# Reshaping a minibinder against an SCP2 domain

A lone phenylalanine sits among leucines, glycines and arginines in a mostly helical site on the SCP2 sterol-binding domain-containing protein of a Deltaproteobacteria bacterium. This protein is our target, and we start from a 90-residue minibinder. Every structure and binding outcome here is computed, not measured.

Target sequence: MAEPLSVKPIFEAMPFSLNKEAVKEAAAVYQFNLSGEGGGQFVVAIKNGACTVQEGVTPAPDATISAAAADYLSVVTGAVPFGLAYINGRLKVEGDLRLVLRLGTYFAPQS

Starting binder: SNVSEDDVAMVIMAGLEEILRERGDEEGAKKVHRVFAELLGDEEEVKEFVDVVLKALGVSREEFVKRVKRILREVGRDEMKEEIDEVFNN

A model of the two together, with the target as the first chain:
């Protein structure tokens, strides 16, 4: 069985998985820099109750999240808690950590 | 080494989530994350929330501090243990 170890499907799904109540007042731009196999650079924008995702780099994100793609997958699938990945250096945040924690709440009913 | 308030909050959050998941309470662990997303930066509110959760779980502060220090040792952040003691010994 092929096992796609890629973050791109996760990002592509984000606009369709948004919890409208959680994001009605949210506005933030996130830069993701995910290294290694299956990674990439993604810009996630939350604004006006919507989420957009584009591959690439933005010059002025509100927060930047950097990790190996595999580590990021472990966090978003729930295998590794965000706080643990943060404290052990596997997931690094530049900018506003509160915004990054809030991002996780925008998709809460997905599981 | 410099230990930020954010680092302290994150290991405390990880400790609470670990207990809840050990008890099969995945929804409780998600709720802890949501509360920390709201309270980050408000040290006294975080401490109050932690105390409420520990009381509800029947876990003493001493048991919790021991757990957090184990997590710190496992991730190579033993330098943070004095900050943890300060949070829970006041």
């Amino acid at each position: 069985m092929a096992e796609p170890l890629s973050v791109k499907p996760i990002f592509e799904a984000m606009p369709f998985s948004l919890n409208k109540e959680a994001v009605k007042e949210a506005a933030a731009v996130y830069q993701f820099n995910l290294s290694g196999e299956g990674g990439g650079q993604f810009v996630v924008a939350i604004k006006n109750g919507a989420c957009t995702v584009q591959e690439g780099v933005t010059p002025a994100p509100d927060a930047t999240i950097s990790a190996a793609a595999a580590d990021y997958l472990s966090v978003v699938t729930g295998a590794v808690p965000f706080g643990l990945a943060y404290i052990n250096g596997r997931l690094k945040v530049e900018g506003d950590l509160r915004l990054v924690l809030r991002l996780g709440t925008y998709f809460a009913p997905q599981s | 080494s410099n230990v930020s308030e954010d680092d302290v909050a994150m290991v405390i959050m990880a400790g609470l989530e670990e207990i809840l998941r050990e008890r099969g309470d995945e929804e409780g662990a998600k709720k802890v994350h949501r509360v920390f997303a709201e309270l980050l930066g408000d040290e006294e509110e975080v401490k109050e929330f932690v105390d409420v959760v520990l009381k509800a779980l029947g876990v003493s502060r001493e048991e919790f501090v021991k757990r957090v220090k184990r997590i710190l040792r496992e991730v190579g952040r033993d330098e943070m243990k004095e900050e943890i003691d300060e949070v829970f010994n006041n």

Each round alters the best design so far. Residues belong to the binder unless marked as the target's.

## Round 1: E17S and H33N

Glu17 in helix 1 grazes target Pro81. His33 in helix 2 rests on target Phe82 and hydrogen-bonds to the backbone of target Leu101. With both changed, the predicted hold on the target is neither tighter nor looser.

Asn33 makes no lasting contact, but Ser17 and Arg21 settle against target Pro81, and Met13 and Ala14 also gain packing. Helix 1 may be making up for helix 2's loss. The starting design stays.

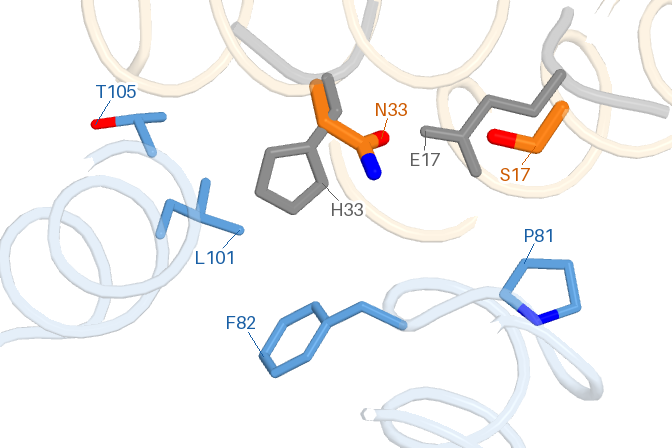
H33N and E17S, with old side chains in gray, new ones in orange, and target Pro81, Phe82, Leu101 and Thr105 in blue. Only one of the repeated predictions is pictured each time, with dashes for its possible hydrogen bonds; a bond that most other predictions lack is treated as absent in the text.

## Round 2: D6N and A37L

Asp6 in helix 1 touches target Leu97, while Ala37 in helix 2 lies against target Leu101 and Arg102. The pair appears to impair predicted binding severely.

No reliable bound arrangement emerges, so there are no new contacts to read. Leucine may be too large for alanine's space, though D6N could also contribute. Neither change is kept.

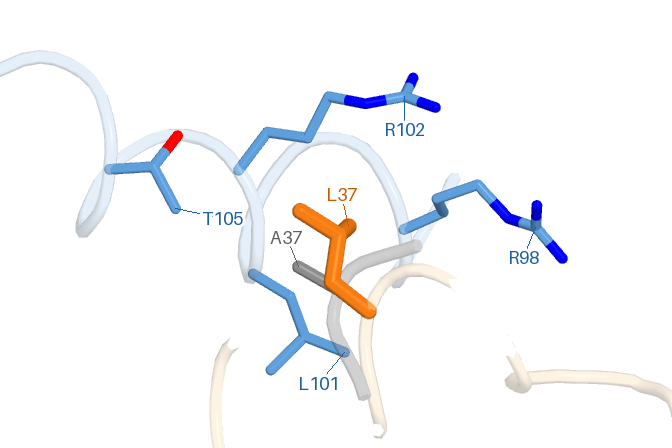
A37L beside target Arg98, Leu101, Arg102 and Thr105.

## Round 3: M13A and E44K

Met13 in helix 1 brushes target Phe82, Gly83 and Leu101, and Glu44 in helix 3 has no steady target partner. The modelled variant probably binds worse.

Neither new residue holds a contact, and His33 loses its hydrogen bond to target Leu101. Methionine may support the neighbouring interface despite its light touch, although the charge reversal is not tested separately. Both changes are dropped.

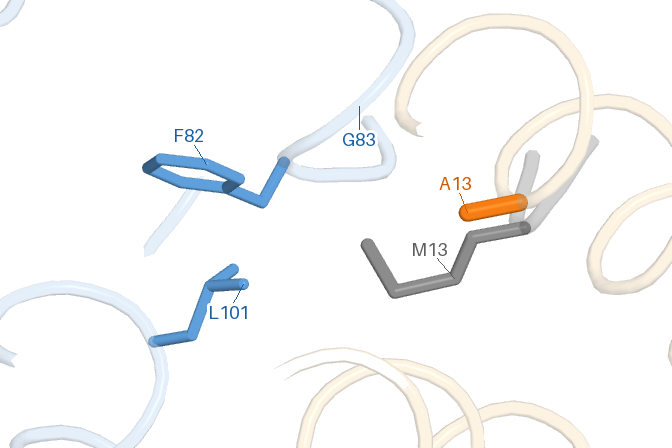
M13A with target Phe82, Gly83 and Leu101.

## Round 4: R21M and E27R

Arg21 in helix 1 only just reaches target Pro81, and Glu27 in helix 2 makes no lasting target contact. This variant is predicted to be a better binder than the best design so far.

Met21 and Glu17 now lie against target Pro81, Met13 against target Leu101, and Ala14 against target Gly83. Asp6 and Met10 give up some packing, and Arg77 loses its hydrogen bond to target Ile87. A flexible, nonpolar methionine plausibly suits the proline ring, but Arg27, while still without a partner, could help through its charge. Both changes are carried forward.

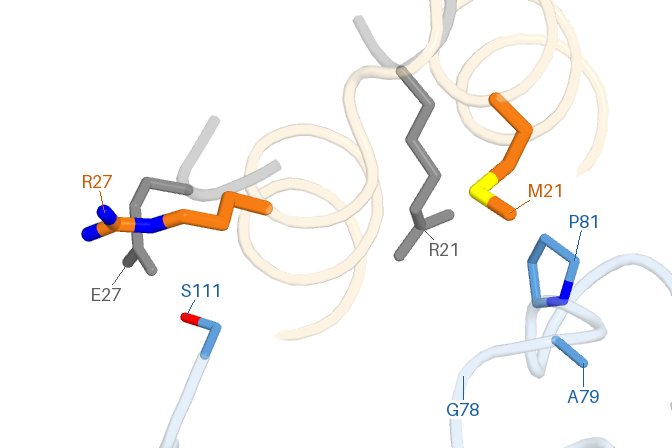
R21M and E27R with target Gly78, Ala79, Pro81 and Ser111.

## Round 5: H33N and K66E

His33 now touches target Phe82 and Leu101 and bonds to the latter's backbone. Lys66 in helix 4 has no stable target contact. The variant's computed affinity roughly equals that of the best design so far.

Asn33 merely skims histidine's partners. Elsewhere, Glu38 forms a salt bridge with target Arg102, the Leu40 backbone bonds to target Arg98, and Asp6 meets target Leu97, perhaps offsetting the loss. The changes are not adopted.

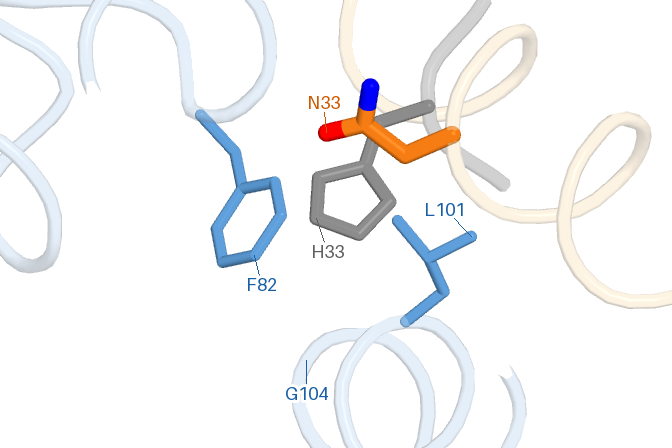
H33N with target Phe82, Leu101 and Gly104.

## Round 6: H33N and V52K

The same His33 contacts are at stake, this time alongside Val52 in helix 3, which holds no target contact. The predicted effect on binding is neutral.

Asn33 again touches lightly, Lys52 finds no partner, and the Asp6 and Leu40 contacts recur. The Glu38 salt bridge does not, which suggests it is not needed to make up for histidine. The round 4 design stays.

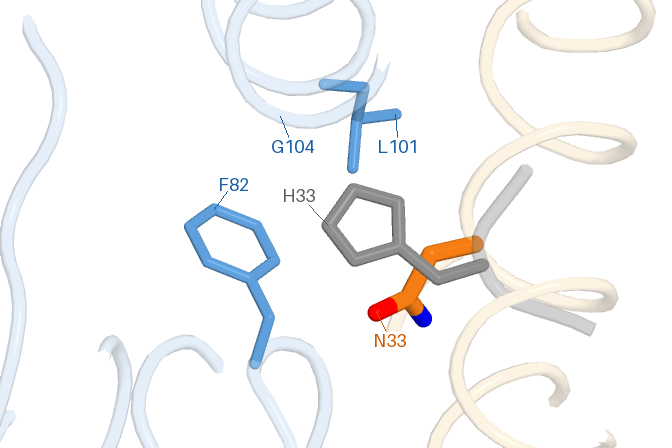
H33N near target Phe82, Leu101 and Gly104.

## Round 7: A14I and H33S

Ala14 in helix 1 sits against target Gly83 and Leu84, and His33 against target Phe82 and Leu101. After these changes, the modelled hold is much looser.

Ile14 additionally reaches target Ile87, but Ser33 has no steady contact, and Glu17 loses its packing on target Pro81 and its bond to target Gly83. Glycine lets a neighbouring helix come very close, so a branched isoleucine may act as a wedge. Serine may share the blame, and both are discarded.

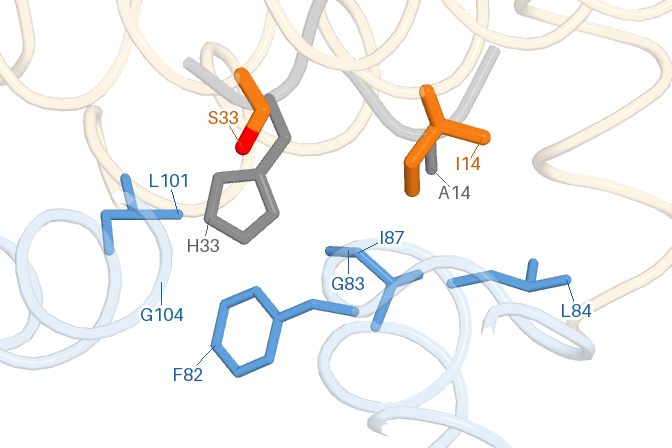
A14I and H33S with target Phe82, Gly83, Leu84, Ile87 and Leu101.

## Round 8: F36D and A37I

In helix 2, Phe36 grazes target Leu101, and Ala37 nestles against target Leu101 and Arg102. In the prediction, these changes appear to impair binding greatly.

The binder cannot be placed with confidence. As in round 2, bulk at position 37 is a suspect, and putting a charged aspartate near a target leucine could add to the cost. Neither is retained.

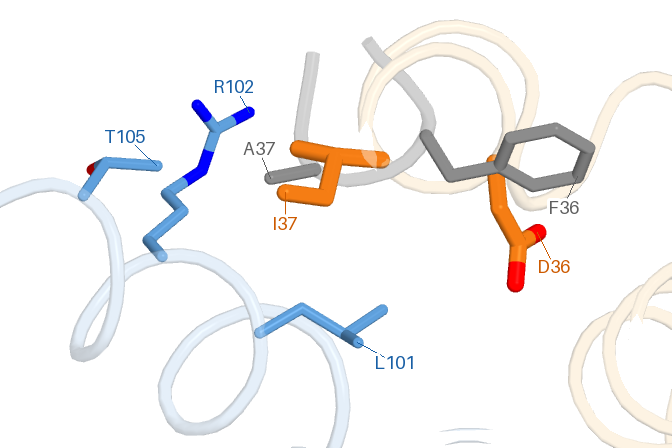
A37I and F36D beside target Leu101, Arg102 and Thr105.

## Round 9: E17A and F36L

Glu17 lies on target Pro81 and hydrogen-bonds to the backbone of target Gly83 and Leu84. Phe36 lightly touches target Leu101. By computation, the variant probably binds far worse.

Ala17 keeps the proline contact but cannot form those bonds. Leu36 has no steady contact, and His33 lets go of target Leu101. A carboxylate suits the exposed backbone NH groups at the start of a target helix, while Phe36 may brace helix 2, so either loss could matter. Both changes are dropped.

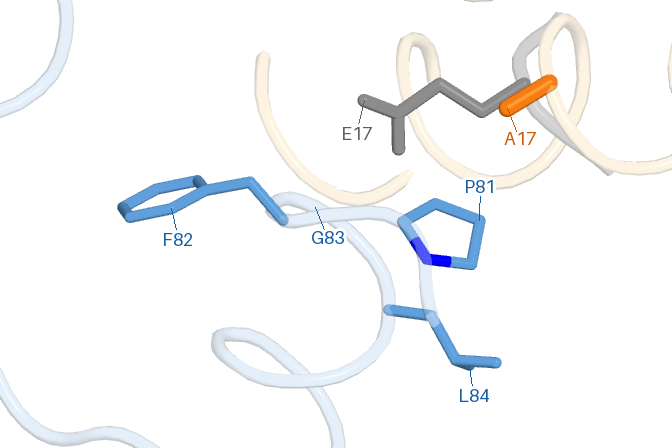
E17A with target Pro81, Phe82, Gly83 and Leu84.

## Round 10: A14R and R27T

Ala14 faces target Gly83 and Leu84, whereas Arg27 has no regular target partner. The variant is predicted to be a much worse binder than the best design so far.

Arg14 lies against target Pro81 instead, and Thr27 stays unengaged. Glu17 loses that proline and its bond to target Gly83, and Met13 leaves target Leu101. Despite regained Asp6 and Arg77 contacts, the likely lesson is again that position 14 has little room. Neither change stays.

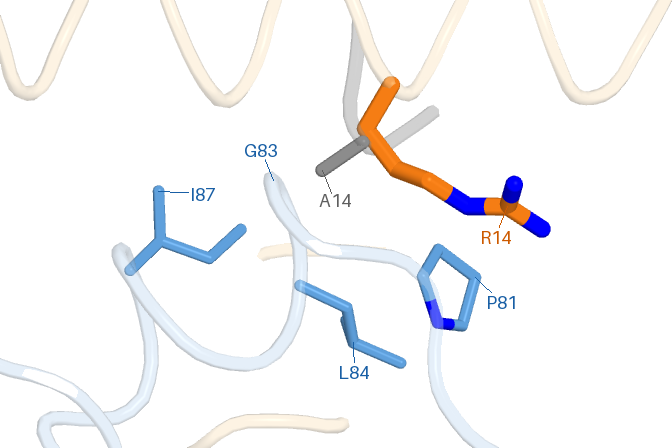
A14R with target Pro81, Gly83, Leu84 and Ile87.

## Round 11: M21I and I71T

Met21 rests on target Pro81, and Ile71 in helix 4 skims target Leu84 and Ile87. The variant's expected affinity trails that of the best design so far.

Ile21 still meets the proline, while Thr71 brushes only target Leu84. Asp6, Met10 and Arg77 gain contacts, but Glu17 loses its bond to target Gly83 and His33 its packing on target Leu101. Branching at position 21 or polarity at 71 may shift how the helices sit. The pair is set aside.

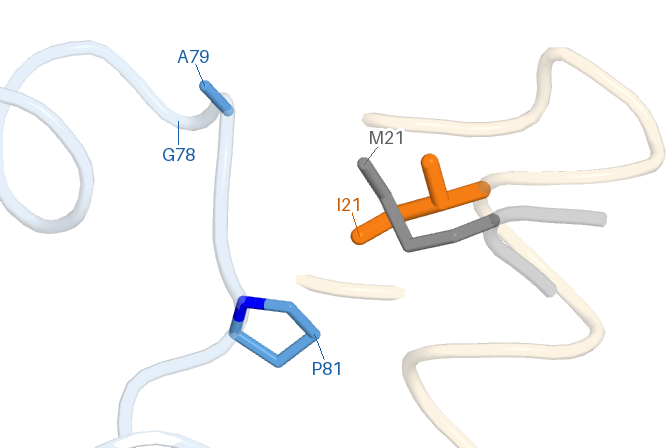
M21I beside target Gly78, Ala79 and Pro81.

## Round 12: L40F and M80L

Leu40, in a loop, touches target Arg98 and Leu101. The binder's Met80, in helix 5, has no steady target contact at this stage. The predicted effect on binding is an improvement.

Phe40 spans target Leu97, Arg98 and Leu101, and its backbone bonds to that arginine, as leucine's does in some variants. Leu80 finds no partner, and His33 loses its packing on target Leu101. The broad ring plausibly covers this patch more fully, though its effect is not separated from that of M80L. Both are carried forward.

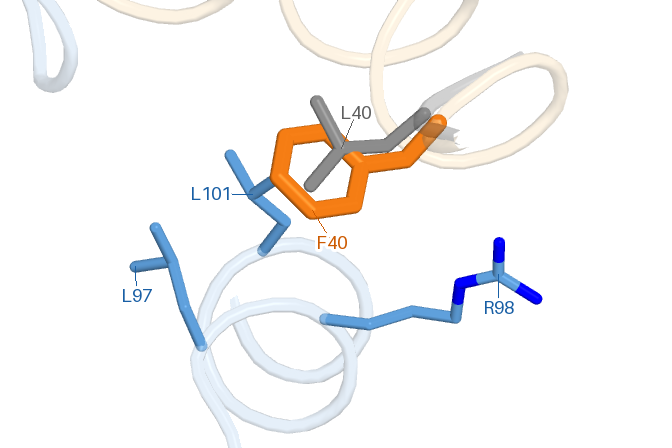
L40F with target Leu97, Arg98 and Leu101.

## Round 13: E18Q and H33N

Glu18 in helix 1 leans on target Leu84. His33 touches target Phe82 and bonds to the backbone of target Leu101. With these changes, the computed hold is looser.

Gln18 keeps its contact, while Asn33 only grazes histidine's partners. None of the compensating contacts seen earlier with H33N appears, which may explain the difference, although the lost charge at position 18 could also count. The round 12 design stays.

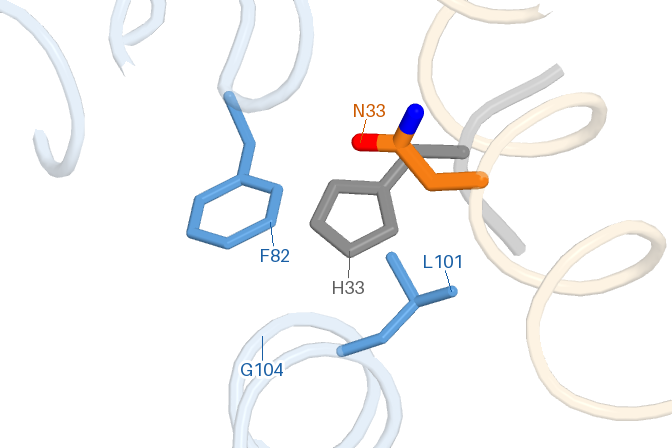
H33N beside target Phe82, Leu101 and Gly104.

## Round 14: D6E and H33N

Asp6 just reaches target Leu97, and His33 engages target Phe82 and Leu101 as before. The pair appears to impair modelled binding.

The longer Glu6 settles on target Leu97, but Asn33 retains only a faint touch on target Phe82. The added packing seemingly does not repay the loss of histidine's ring and hydrogen bond. Neither change is kept.

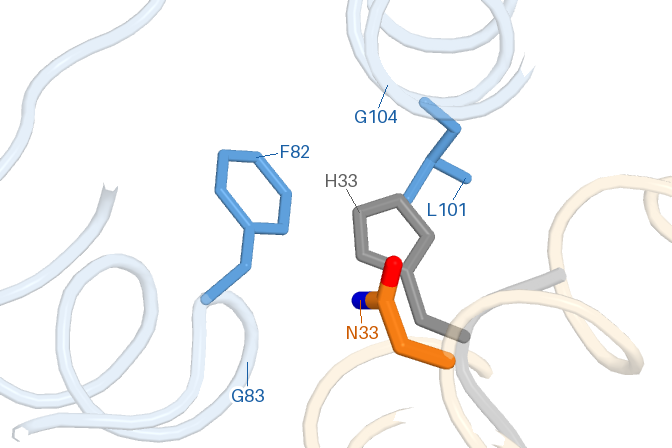
H33N with target Phe82, Gly83, Leu101 and Gly104.

## Round 15: V11S and E17T

Val11 in helix 1 contacts target Ile87. Glu17 rests on target Pro81 and bonds to the backbone of target Gly83 and Leu84. According to the prediction, the variant probably binds worse.

Both replacements keep their packing partners, but the hydrogen bonds vanish and Glu18 leaves target Leu84. Threonine is likely too short to reach the backbone, and polar serine may be a poorer match for isoleucine. Both are discarded.

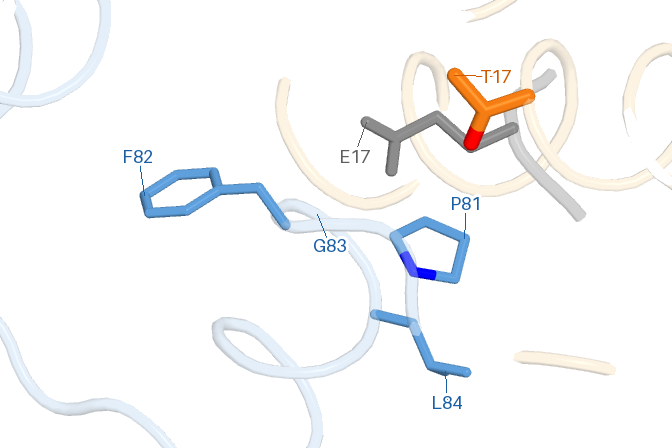
E17T with target Pro81, Phe82, Gly83 and Leu84.

## Round 16: M10Y and A14Y

Met10 in helix 1 sits among target Phe82, Tyr86, Leu97 and Leu101, with Ala14 against target Gly83 and Leu84. This variant is computed to be a far worse binder than the best design so far.

No dependable complex is found. A rigid tyrosine may not fit where methionine can bend, and the result agrees with the other enlargements of Ala14. Neither change is adopted.

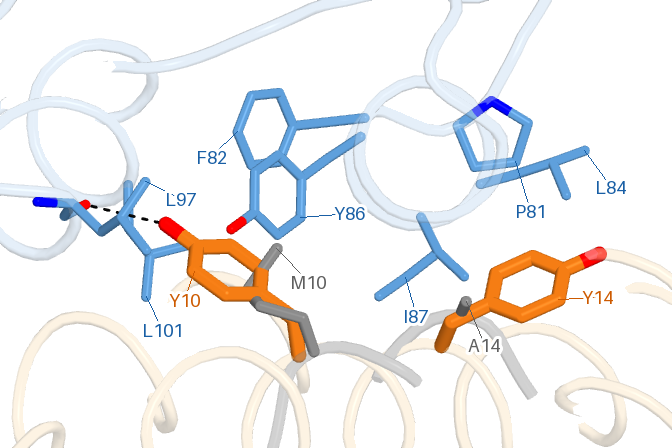
M10Y and A14Y with target Pro81, Phe82, Leu84, Tyr86, Ile87, Leu97 and Leu101.

## Round 17: A14P and F40M

Ala14 touches target Gly83 and Leu84, and Phe40 covers target Leu97, Arg98 and Leu101. The variant's predicted affinity falls short of that of the best design so far.

Pro14 adds target Ile87, and Met40 keeps the ring's partners but not the backbone bond. Asp6 gains a salt bridge to target Arg98, while Asp7 loses its bond to target Tyr86 and Val11 leaves target Ile87. Proline may distort helix 1, and methionine may cover less surface. Both are dropped.

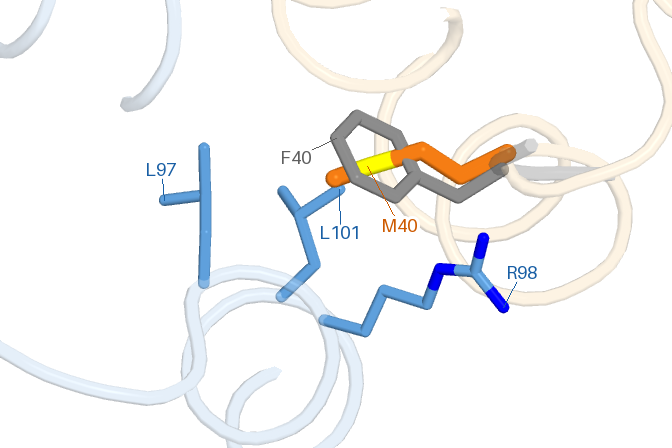
F40M with target Leu97, Arg98 and Leu101.

## The design with R21M, E27R, L40F and M80L

The best design overall comes from round 12. It is predicted to bind better than the starting design, and its interface is modelled with confidence.

Final binder: SNVSEDDVAMVIMAGLEEILMERGDERGAKKVHRVFAELFGDEEEVKEFVDVVLKALGVSREEFVKRVKRILREVGRDELKEEIDEVFNN

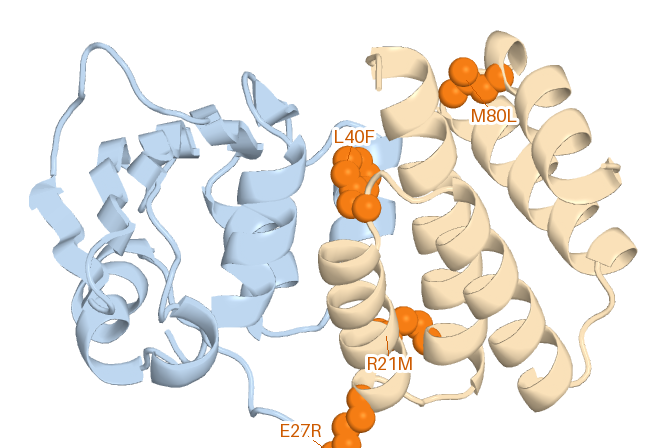
The whole final complex, with the target pale blue, the binder pale orange, and the side chains changed by R21M, E27R, L40F and M80L as orange spheres.

## What this target wants from a binder

The predictions favor nonpolar side chains over the target's nonpolar surface. Met10 sits among target Phe82, Tyr86, Leu97 and Leu101, Met13 also meets target Leu101, and Val11 and Val75 cover target Ile87. A flexible Met21 on target Pro81 and an aromatic Phe40 across target Leu97, Arg98 and Leu101 look favorable, though each arrives with a second change that may share the credit.

They also favor polar groups that reach the target's backbone, especially Glu17 at target Gly83 and Leu84, and His33 at target Leu101. Context matters here: the starting design tolerates Ser17 with Asn33, and Asn33 accompanies weaker predicted binding only after round 12.

Finally, the predictions favor keeping alanine at positions 14 and 37, where every replacement tried belongs to a poorer variant. With the caution that all changes come in pairs, they argue against bulk at either position, proline at 14, tyrosine at 10, and trimming lightly touching hydrophobic residues such as Met13, Phe36 and Ile71.